# Fitting a nanobody to a PadR regulator, side chain by side chain

An arginine sits between a histidine and a lysine on a strand of our target, a PadR family transcriptional regulator from Actinoplanes. That strand, nearby loops and tyrosine-bearing helices made up the site for a designed nanobody.

Target sequence: MLCVDTTQLLKGVLDLAVLAALRDEDGYGYDILRRLRAAGLQDVGDASVYGTLRRLFTGGFLNTYVVPSDEGPHRKYYALNAAGRAELDRNGKTWREFASTMNDLLGDRGIV

Starting nanobody: EVQLVESGGGLVQAGESLRLSCAASGSIALADSVGWYRQPPGKQREGVAAIFVDGDTWYAESVKGRFAISKANAKNTVYLQMNSLRPEDTAVYYCKVDYRGTDYWGQGTQVTVSS

Here is the predicted structure of the unmutated complex.
């Protein structure tokens, strides 16, 4: 039996989801995890988020900076750079087109 | 819920080395940061070194080139190798772990460097 769950769907779009989580506000790893879960991606884990951040940073889509506390460095924050914002826009459009196609196919049955 | 126990402090002569260890009661592999802080006599606590989840490190200017932070995820342990110690390095050294938005602190270990 073919079974497609949220984890399988997420594998195709995790880079986009993390870019989207950084669109309006910079964040450190736990912020991003929380934002994705609050948006409904409750199966996403720490390892997946950090792996995606590493991939996006290595790919040139993110800047990082350390936020100090009263006592020294505290957390490493991630921010979209110009390339990251362009990638979010491009992949966001591709996703919307794909999602529209899938919704049309599903809507033929009147269930969803 | 993460408990931290530092060890390896002591009294040493200037120019000598010490290695501090911090054993964590839980996994530190996915901590957003782990680090070492110190409180010199009569001064505020200050950051010494940190290692972030991506493996990148940070050092205070006063210790660059002399100290090295590392972690062994399989042992849930953070280390601080302190070389070429100076009397100015005398302080209580604390381990800190930032995990899922919470800072966990050790009780501290005394390092005293005599001239």
């Amino acid at each position: 039996m073919l079974c497609v769950d949220t984890t399988q769907l997420l594998k195709g779009v995790l880079d986009l989801a993390v870019l989207a989580a950084l669109r309006d506000e910079d964040g450190y790893g736990y912020d991003i995890l929380r934002r994705l879960r609050a948006a409904g991606l409750q199966d996403v884990g720490d390892a997946s988020v950090y792996g995606t951040l590493r991939r996006l940073f290595t790919g040139g889509f993110l800047n990082t900076y350390v936020v100090p506390s009263d006592e020294g460095p505290h957390r490493k924050y991630y921010a979209l750079n110009a390339a990251g914002r362009a990638e979010l826009d491009r992949n966001g459009k591709t996703w919307r087109e794909f999602a529209s196609t899938m919704n049309d196919l599903l809507g033929d049955r009147g269930i969803v | 819920e993460v408990q931290l126990v530092e060890s390896g402090g002591g009294l040493v002569q200037a120019g000598e080395s010490l290695r501090l260890s911090c054993a964590a009661s839980g996994s530190i592999a996915l901590a957003d940061s782990v680090g070492w802080y110190r409180q010199p006599p009569g001064k505020q606590r200050e950051g010494v070194a940190a290692i972030f989840v991506d493996g990148d490190t940070w050092y205070a200017e006063s210790v660059k080139g002399r100290f090295a932070i590392s972690k062994a995820n399989a042992k849930n342990t953070v280390y601080l190798q302190m070389n070429s110690l100076r009397p100015e390095d005398t302080a209580v050294y604390y381990c800190k772990v930032d995990y899922r938005g919470t800072d966990y602190w050790g009780q501290g270990t005394q390092v005293t460097v005599s001239s």

Every structure here, and every gain, loss or tie in binding, was a computational estimate rather than a measurement. Residues are numbered sequentially along each chain, not by an antibody scheme.

In the starting model, the nanobody's framework held the target loop around E71. Of its three binding loops, CDR1 lay against target Y28, D46 and Y50, CDR2 covered target V66 and K76, and CDR3 formed salt bridges to target R75 and D46. A script made each mutant by replacing nanobody residues in the incumbent, the best design up to that point.

## 1. D54L+D103Q

D54L+D103Q was predicted to favor complex formation. In CDR2, D54 had formed a salt bridge with target K76. Leucine gave that up and settled against target L53, R54 and Y78, suggesting that a nonpolar side chain suited this patch. In CDR3, position 103 went from grazing target H74 to grazing R75. Their contributions could not be separated here, and both replacements were carried forward.

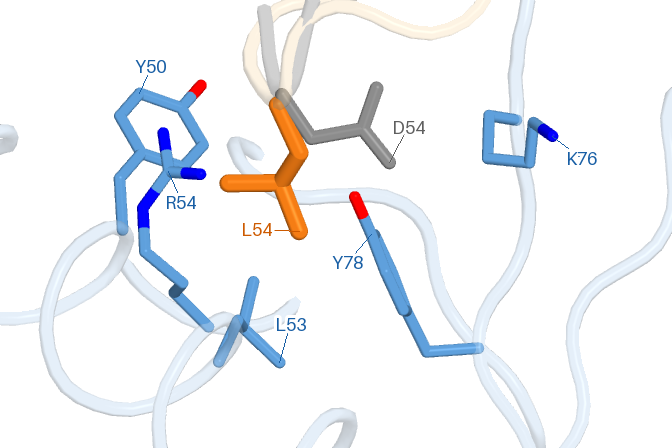
D54L near target Y50, L53, R54, K76 and Y78, with the old side chain gray, the new one orange and target residues blue. In every panel, a dashed line is a polar contact in that particular model; a bond that most other predictions lack is treated as absent in the text.

## 2. L30S+R100T

The mutant L30S+R100T was classified as strongly reducing predicted affinity. L30 in CDR1 had rested against target D46, A47 and Y50, whereas serine offered only a hydrogen bond to D46. In CDR3, threonine kept R100's contact with target Y30 but lost its salt bridge to D46. Either loss could have mattered, and the incumbent stayed.

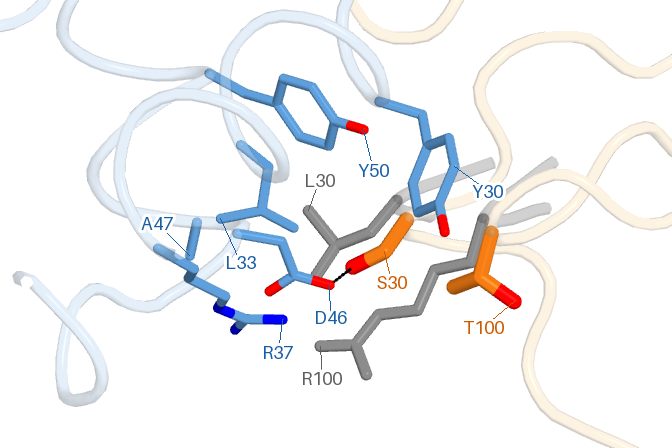
L30S and R100T with target Y30, R37, D46, A47 and Y50.

## 3. A29S+F52W

When binding was computed for A29S+F52W, the pair helped, and it became the incumbent. Position 29 in CDR1 had no lasting contact with the target before or after. In CDR2, F52 had touched target V66, H74, R75 and K76, while tryptophan lay against V66, P73 and K76. The backbone of nanobody G101 also regained a hydrogen bond to target R75. The broader ring seemed the likelier contributor, though neither replacement was tested alone.

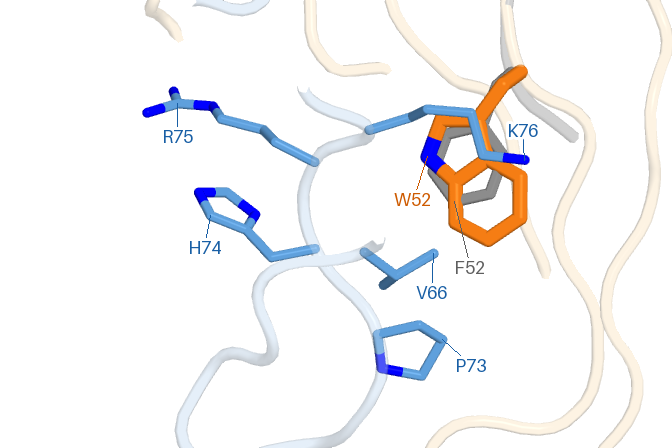
F52W beside target V66, P73, H74, R75 and K76.

## 4. G101K

In terms of predicted binding, G101K was a step backward from the incumbent. The CDR3 lysine reached target Y30, but glycine's backbone hydrogen bond to target R75 disappeared. Nanobody D32 also lost its bonds to the backbone of target G29 and Y30. New bonds from nanobody R100 to target Y28 and from nanobody Q103 to target H74 apparently did not compensate. A long, positive side chain may have fitted poorly so near R75.

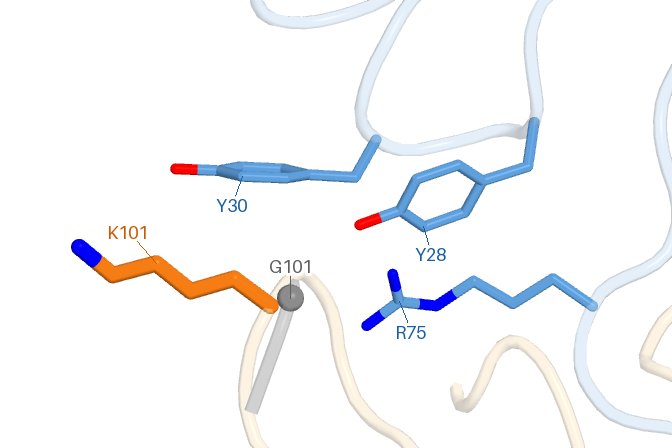
G101K among target Y28, Y30 and R75.

## 5. L30H+G101D

According to the model, L30H+G101D likely disfavored complex formation, so it was dropped. Histidine kept leucine's contacts with target D46 and A47 and added Y50. Aspartate traded glycine's backbone bond for salt bridges to target R34 and R75, a hydrogen bond to Y28 and contact with Y30. These attractive contacts did not explain the result. Stripping water from a charge or losing glycine's flexibility may have carried a hidden cost.

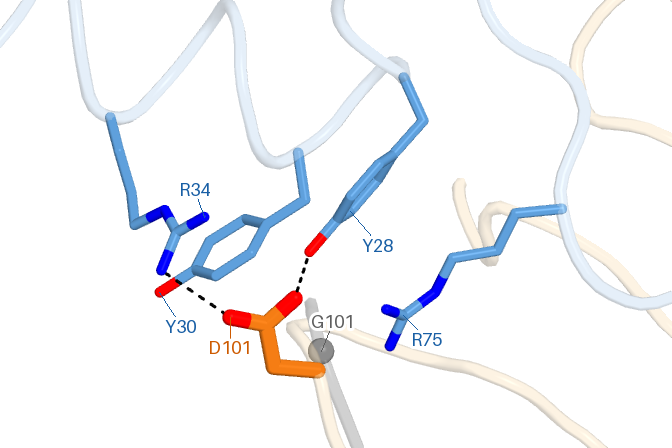
G101D with target Y28, Y30, R34 and R75.

## 6. D32T+R100Y

D32T+R100Y fell into the affinity-reducing class, with a large predicted loss. D32 in CDR1 had leaned on target Y28 and hydrogen-bonded to Y50 and the backbone of G29 and Y30, while nanobody R100 had paired with target D46. The mutant could not be placed reliably on the target, so its contacts were unknown. Removing both charged anchors was a plausible cause, and the incumbent stood.

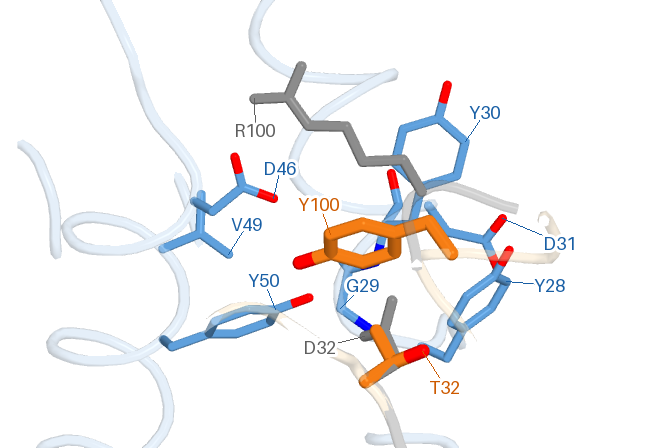
D32T and R100Y laid onto the earlier design's pose, near target Y28, G29, Y30, D46 and Y50.

## 7. D32E+D98S

Binding was modelled for D32E+D98S, and the pair hurt it. The longer glutamate stayed against target Y28 but abandoned aspartate's hydrogen bonds and paired with target R75. That arginine had been the partner of D98 in CDR3, where serine now made no stable contact. Nanobody D56 also lost its packing against target K76. Giving R75 a different acid apparently could not make up for the original arrangement, which was retained.

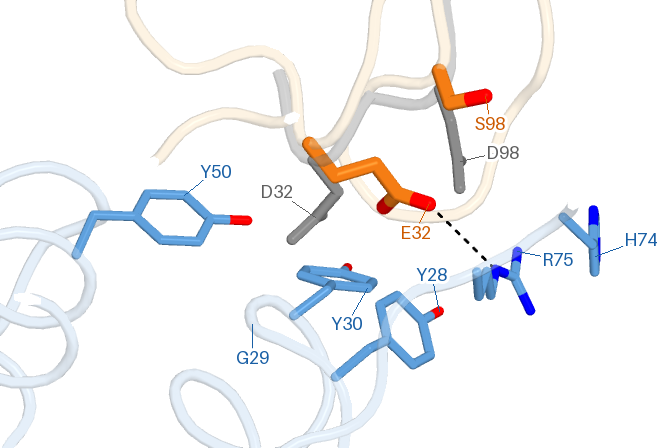
D32E and D98S with target Y28, G29, Y30, Y50 and R75.

## 8. V53G

For predicted binding, V53G was an improvement over the incumbent and took its place. Valine in CDR2 had pressed against target Y50, which glycine scarcely reached. Its neighbors gained, however: nanobody W52 added contacts with target H74 and R75, and nanobody L54 met Y50. Removing the branched side chain probably let the loop settle more snugly, outweighing a lost bond from nanobody D32 to the backbone of target G29.

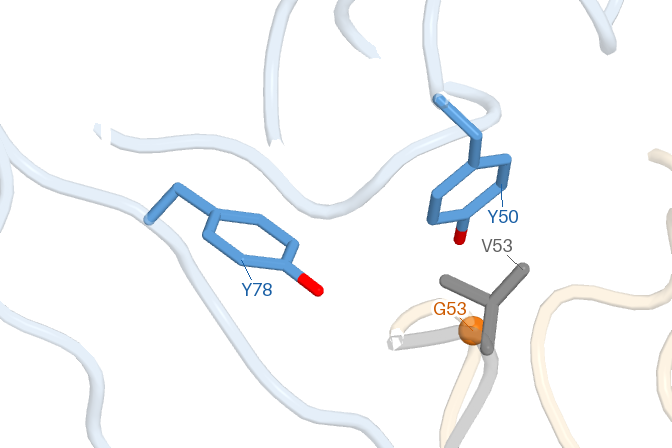
V53G beside target Y50 and Y78.

## 9. L30F

L30F was expected to leave complex formation essentially unaffected. Phenylalanine preserved leucine's contacts with target D46 and A47 and extended to Y50. The extra aromatic contact brought no clear benefit, so leucine stayed.

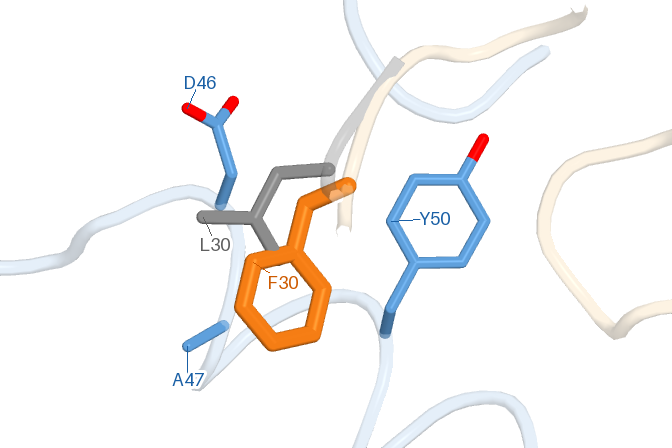
L30F with target D46, A47 and Y50.

## 10. G101R

The computed classification for G101R was affinity-reducing. Glycine had only brushed target Y28, Y30 and R75 in this incumbent. Arginine lay against Y30, and the backbone of nanobody R100 gained a hydrogen bond to target Y28. Those contacts alone did not account for the loss, but the echo of lysine suggested that bulk or positive charge was unwelcome. Glycine was kept.

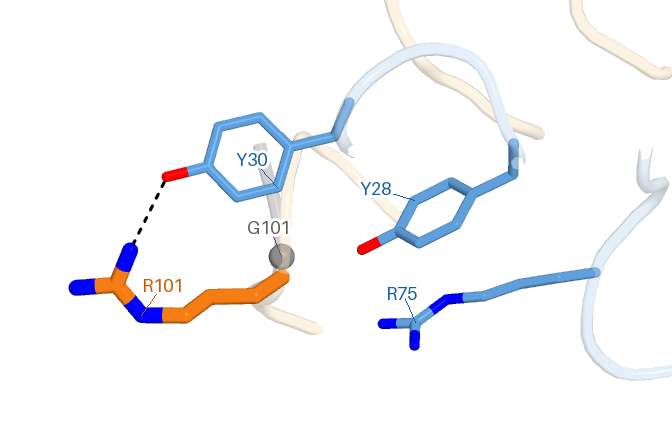
G101R near target Y28, Y30 and R75.

## 11. L30P+G53P

L30P+G53P hurt binding in the calculation and was set aside. P30 touched target D46 and Y50 in place of D46 and A47, and P53 made firmer contact with Y50 than glycine had. New hydrogen bonds formed to the target backbone at G29 and H74, but nanobody W52 and L54 lost the packing they had gained with G53. Proline restricts the backbone and may have undone that fit, though either replacement could have contributed.

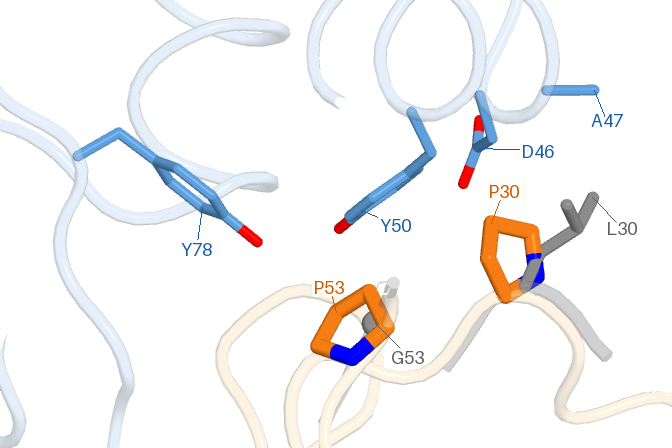
L30P and G53P with target D46, A47, Y50 and Y78.

## 12. L54D+G101D

Relative to the incumbent, L54D+G101D was a setback for predicted binding. L54 had nestled among target Y50, L53, R54, F57 and Y78. Aspartate turned back to target K76 and hydrogen-bonded to Y78, leaving most of that patch. Nanobody D101 again paired with target R34 and R75, while nanobody Q103 lost its bond to target H74. The new salt bridges seemed a poor exchange for nonpolar packing and a flexible glycine.

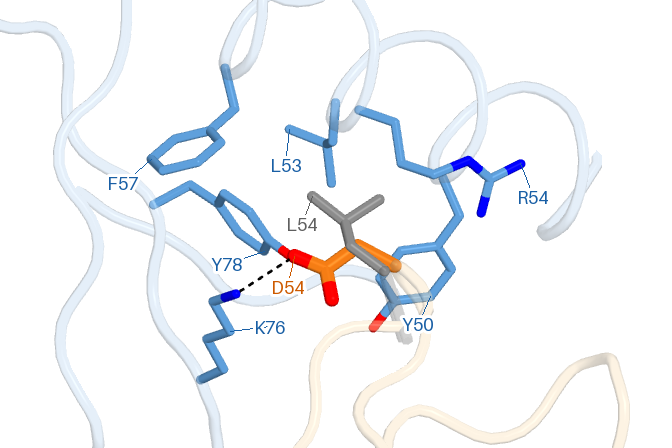
L54D among target Y50, L53, R54, F57, K76 and Y78.

## 13. D98K+Q103S

D98K+Q103S was predicted to disfavor complex formation strongly. In the incumbent, D98 had paired with target R75, and Q103 had hydrogen-bonded to target H74. No trustworthy arrangement emerged for the mutant, which was discarded. Repulsion between the new lysine and R75 was a reasonable suspicion, but the effect of shortening residue 103 could not be separated from it.

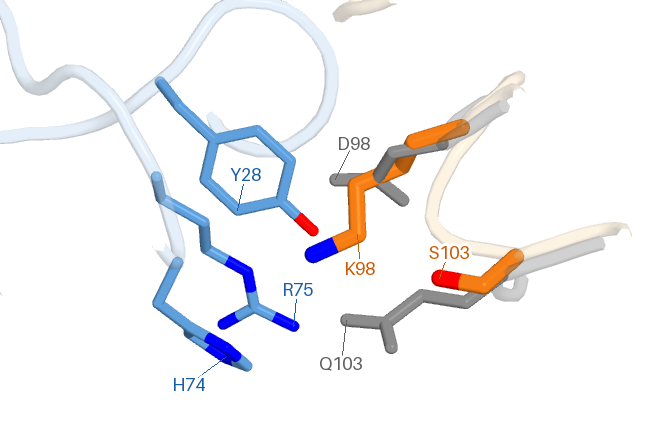
D98K and Q103S with target Y28, H74 and R75.

## 14. D56Y+K96V

The model classed D56Y+K96V as sharply affinity-reducing, leaving the incumbent in place. In CDR2, tyrosine exchanged the salt bridge to target K76 for packing against F57 and K76. In CDR3, K96 had only skimmed target P73 and H74, and valine rested on P73. The framework shifted too: nanobody Y37 and R45 lost packing against target E71, and Y37 moved its hydrogen bond from the backbone of target P73 to G72. Both the lost charge pair and this rearrangement may have mattered.

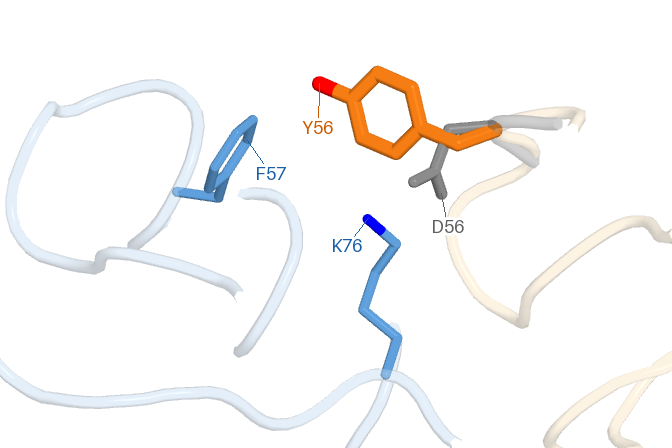
D56Y beside target F57 and K76.

## 15. L54G

Evaluated on its own, L54G hurt predicted binding. Glycine preserved the backbone hydrogen bond to target R54 but lost all of leucine's packing against target Y50, L53, R54, F57 and Y78. This single replacement gave the most direct evidence that the leucine side chain was useful, and L54 stayed.

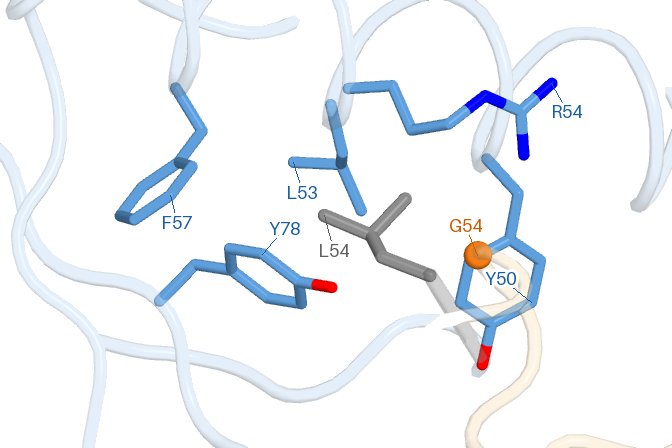
L54G with target Y50, L53, R54, F57 and Y78.

## 16. D32E

In modelled binding, D32E was a step down from the incumbent. Glutamate kept aspartate's contact with target Y28 and its hydrogen bonds to Y50 and the Y30 backbone, and even added a bond to the G29 backbone. The contacts left the loss unexplained. Perhaps the longer, more flexible side chain cost more to hold in the same place.

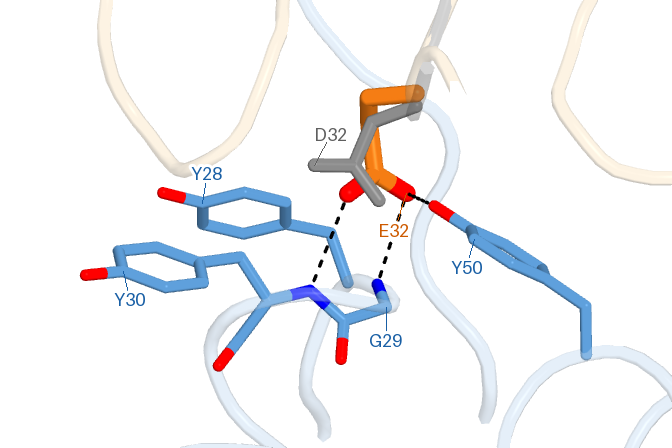
D32E near target Y28, G29, Y30 and Y50.

## 17. D32S+R100E

By the prediction, D32S+R100E made complex formation far less favorable. Serine still touched target Y28 and bonded to Y50, but lost the bond to the Y30 backbone. E100 stayed against target Y30 while placing a negative charge near target D46, arginine's former partner. Nanobody W52 also slipped away from target H74 and R75. Charge repulsion probably contributed, and neither replacement was kept.

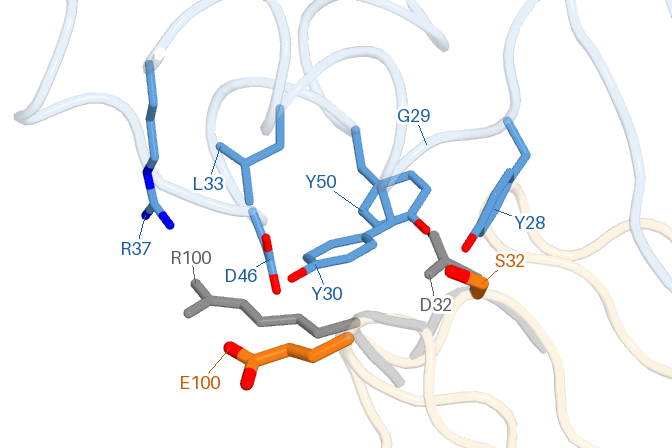
D32S and R100E with target Y28, Y30, R37, D46 and Y50.

## 18. L30H

The mutant L30H was classified as roughly neutral for predicted affinity, so the incumbent remained. Histidine touched target D46 and A47 as leucine had, and nanobody Y99 picked up a contact with D46. This pointed to G101D as the likelier liability in mutant 5, although that mutant still had valine at position 53.

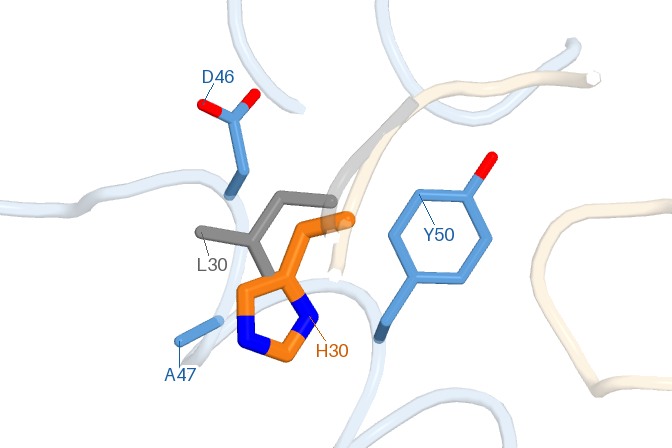
L30H beside target D46, A47 and Y50.

## What this target wants from a binder

The best design was mutant 8, carrying A29S+F52W+V53G+D54L+D103Q. Its predicted binding was far better than that of the starting nanobody, and its interface was modelled with confidence.

Final nanobody: EVQLVESGGGLVQAGESLRLSCAASGSISLADSVGWYRQPPGKQREGVAAIWGLGDTWYAESVKGRFAISKANAKNTVYLQMNSLRPEDTAVYYCKVDYRGTQYWGQGTQVTVSS

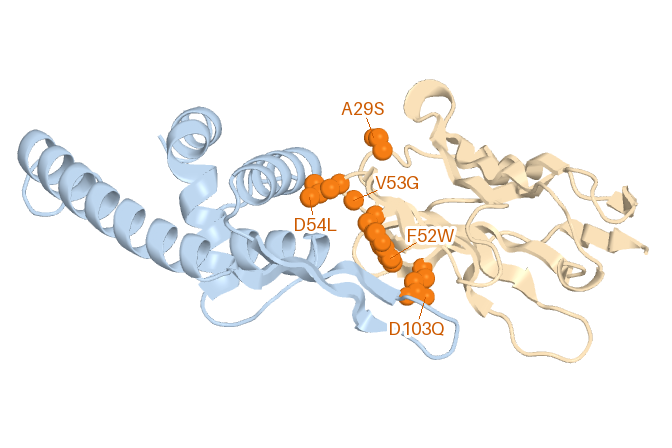
The whole final complex, with the target pale blue, the nanobody pale orange and the side chains that differ from the start as orange spheres.

In CDR2, the predictions favored close packing around a small residue: leucine at 54 against the target patch around Y50, F57 and Y78, glycine at 53, and a broad aromatic ring at 52 over target V66 and P73 through K76. Tryptophan, like S29 and Q103, was never assessed alone.

Around that core, they favored keeping matched charges, with nanobody D56 facing target K76, D98 facing target R75 and R100 facing target D46, although this evidence came from paired replacements. At nanobody position 32, the short aspartate was preferred to glutamate for bonding to target Y50 and the Y30 backbone. Nanobody Y37, R45, G47 and W58 held the target loop from E71 to P73 and were never varied, while nanobody position 30 accepted leucine, phenylalanine or histidine about equally.

The predictions argued against reversing the charges at nanobody positions 98 and 100, removing the leucine at 54, introducing prolines at 30 and 53 together, or putting a charged side chain in place of G101. Extra contacts alone were an unreliable guide, and at position 53 the favored choice was to have no side chain at all.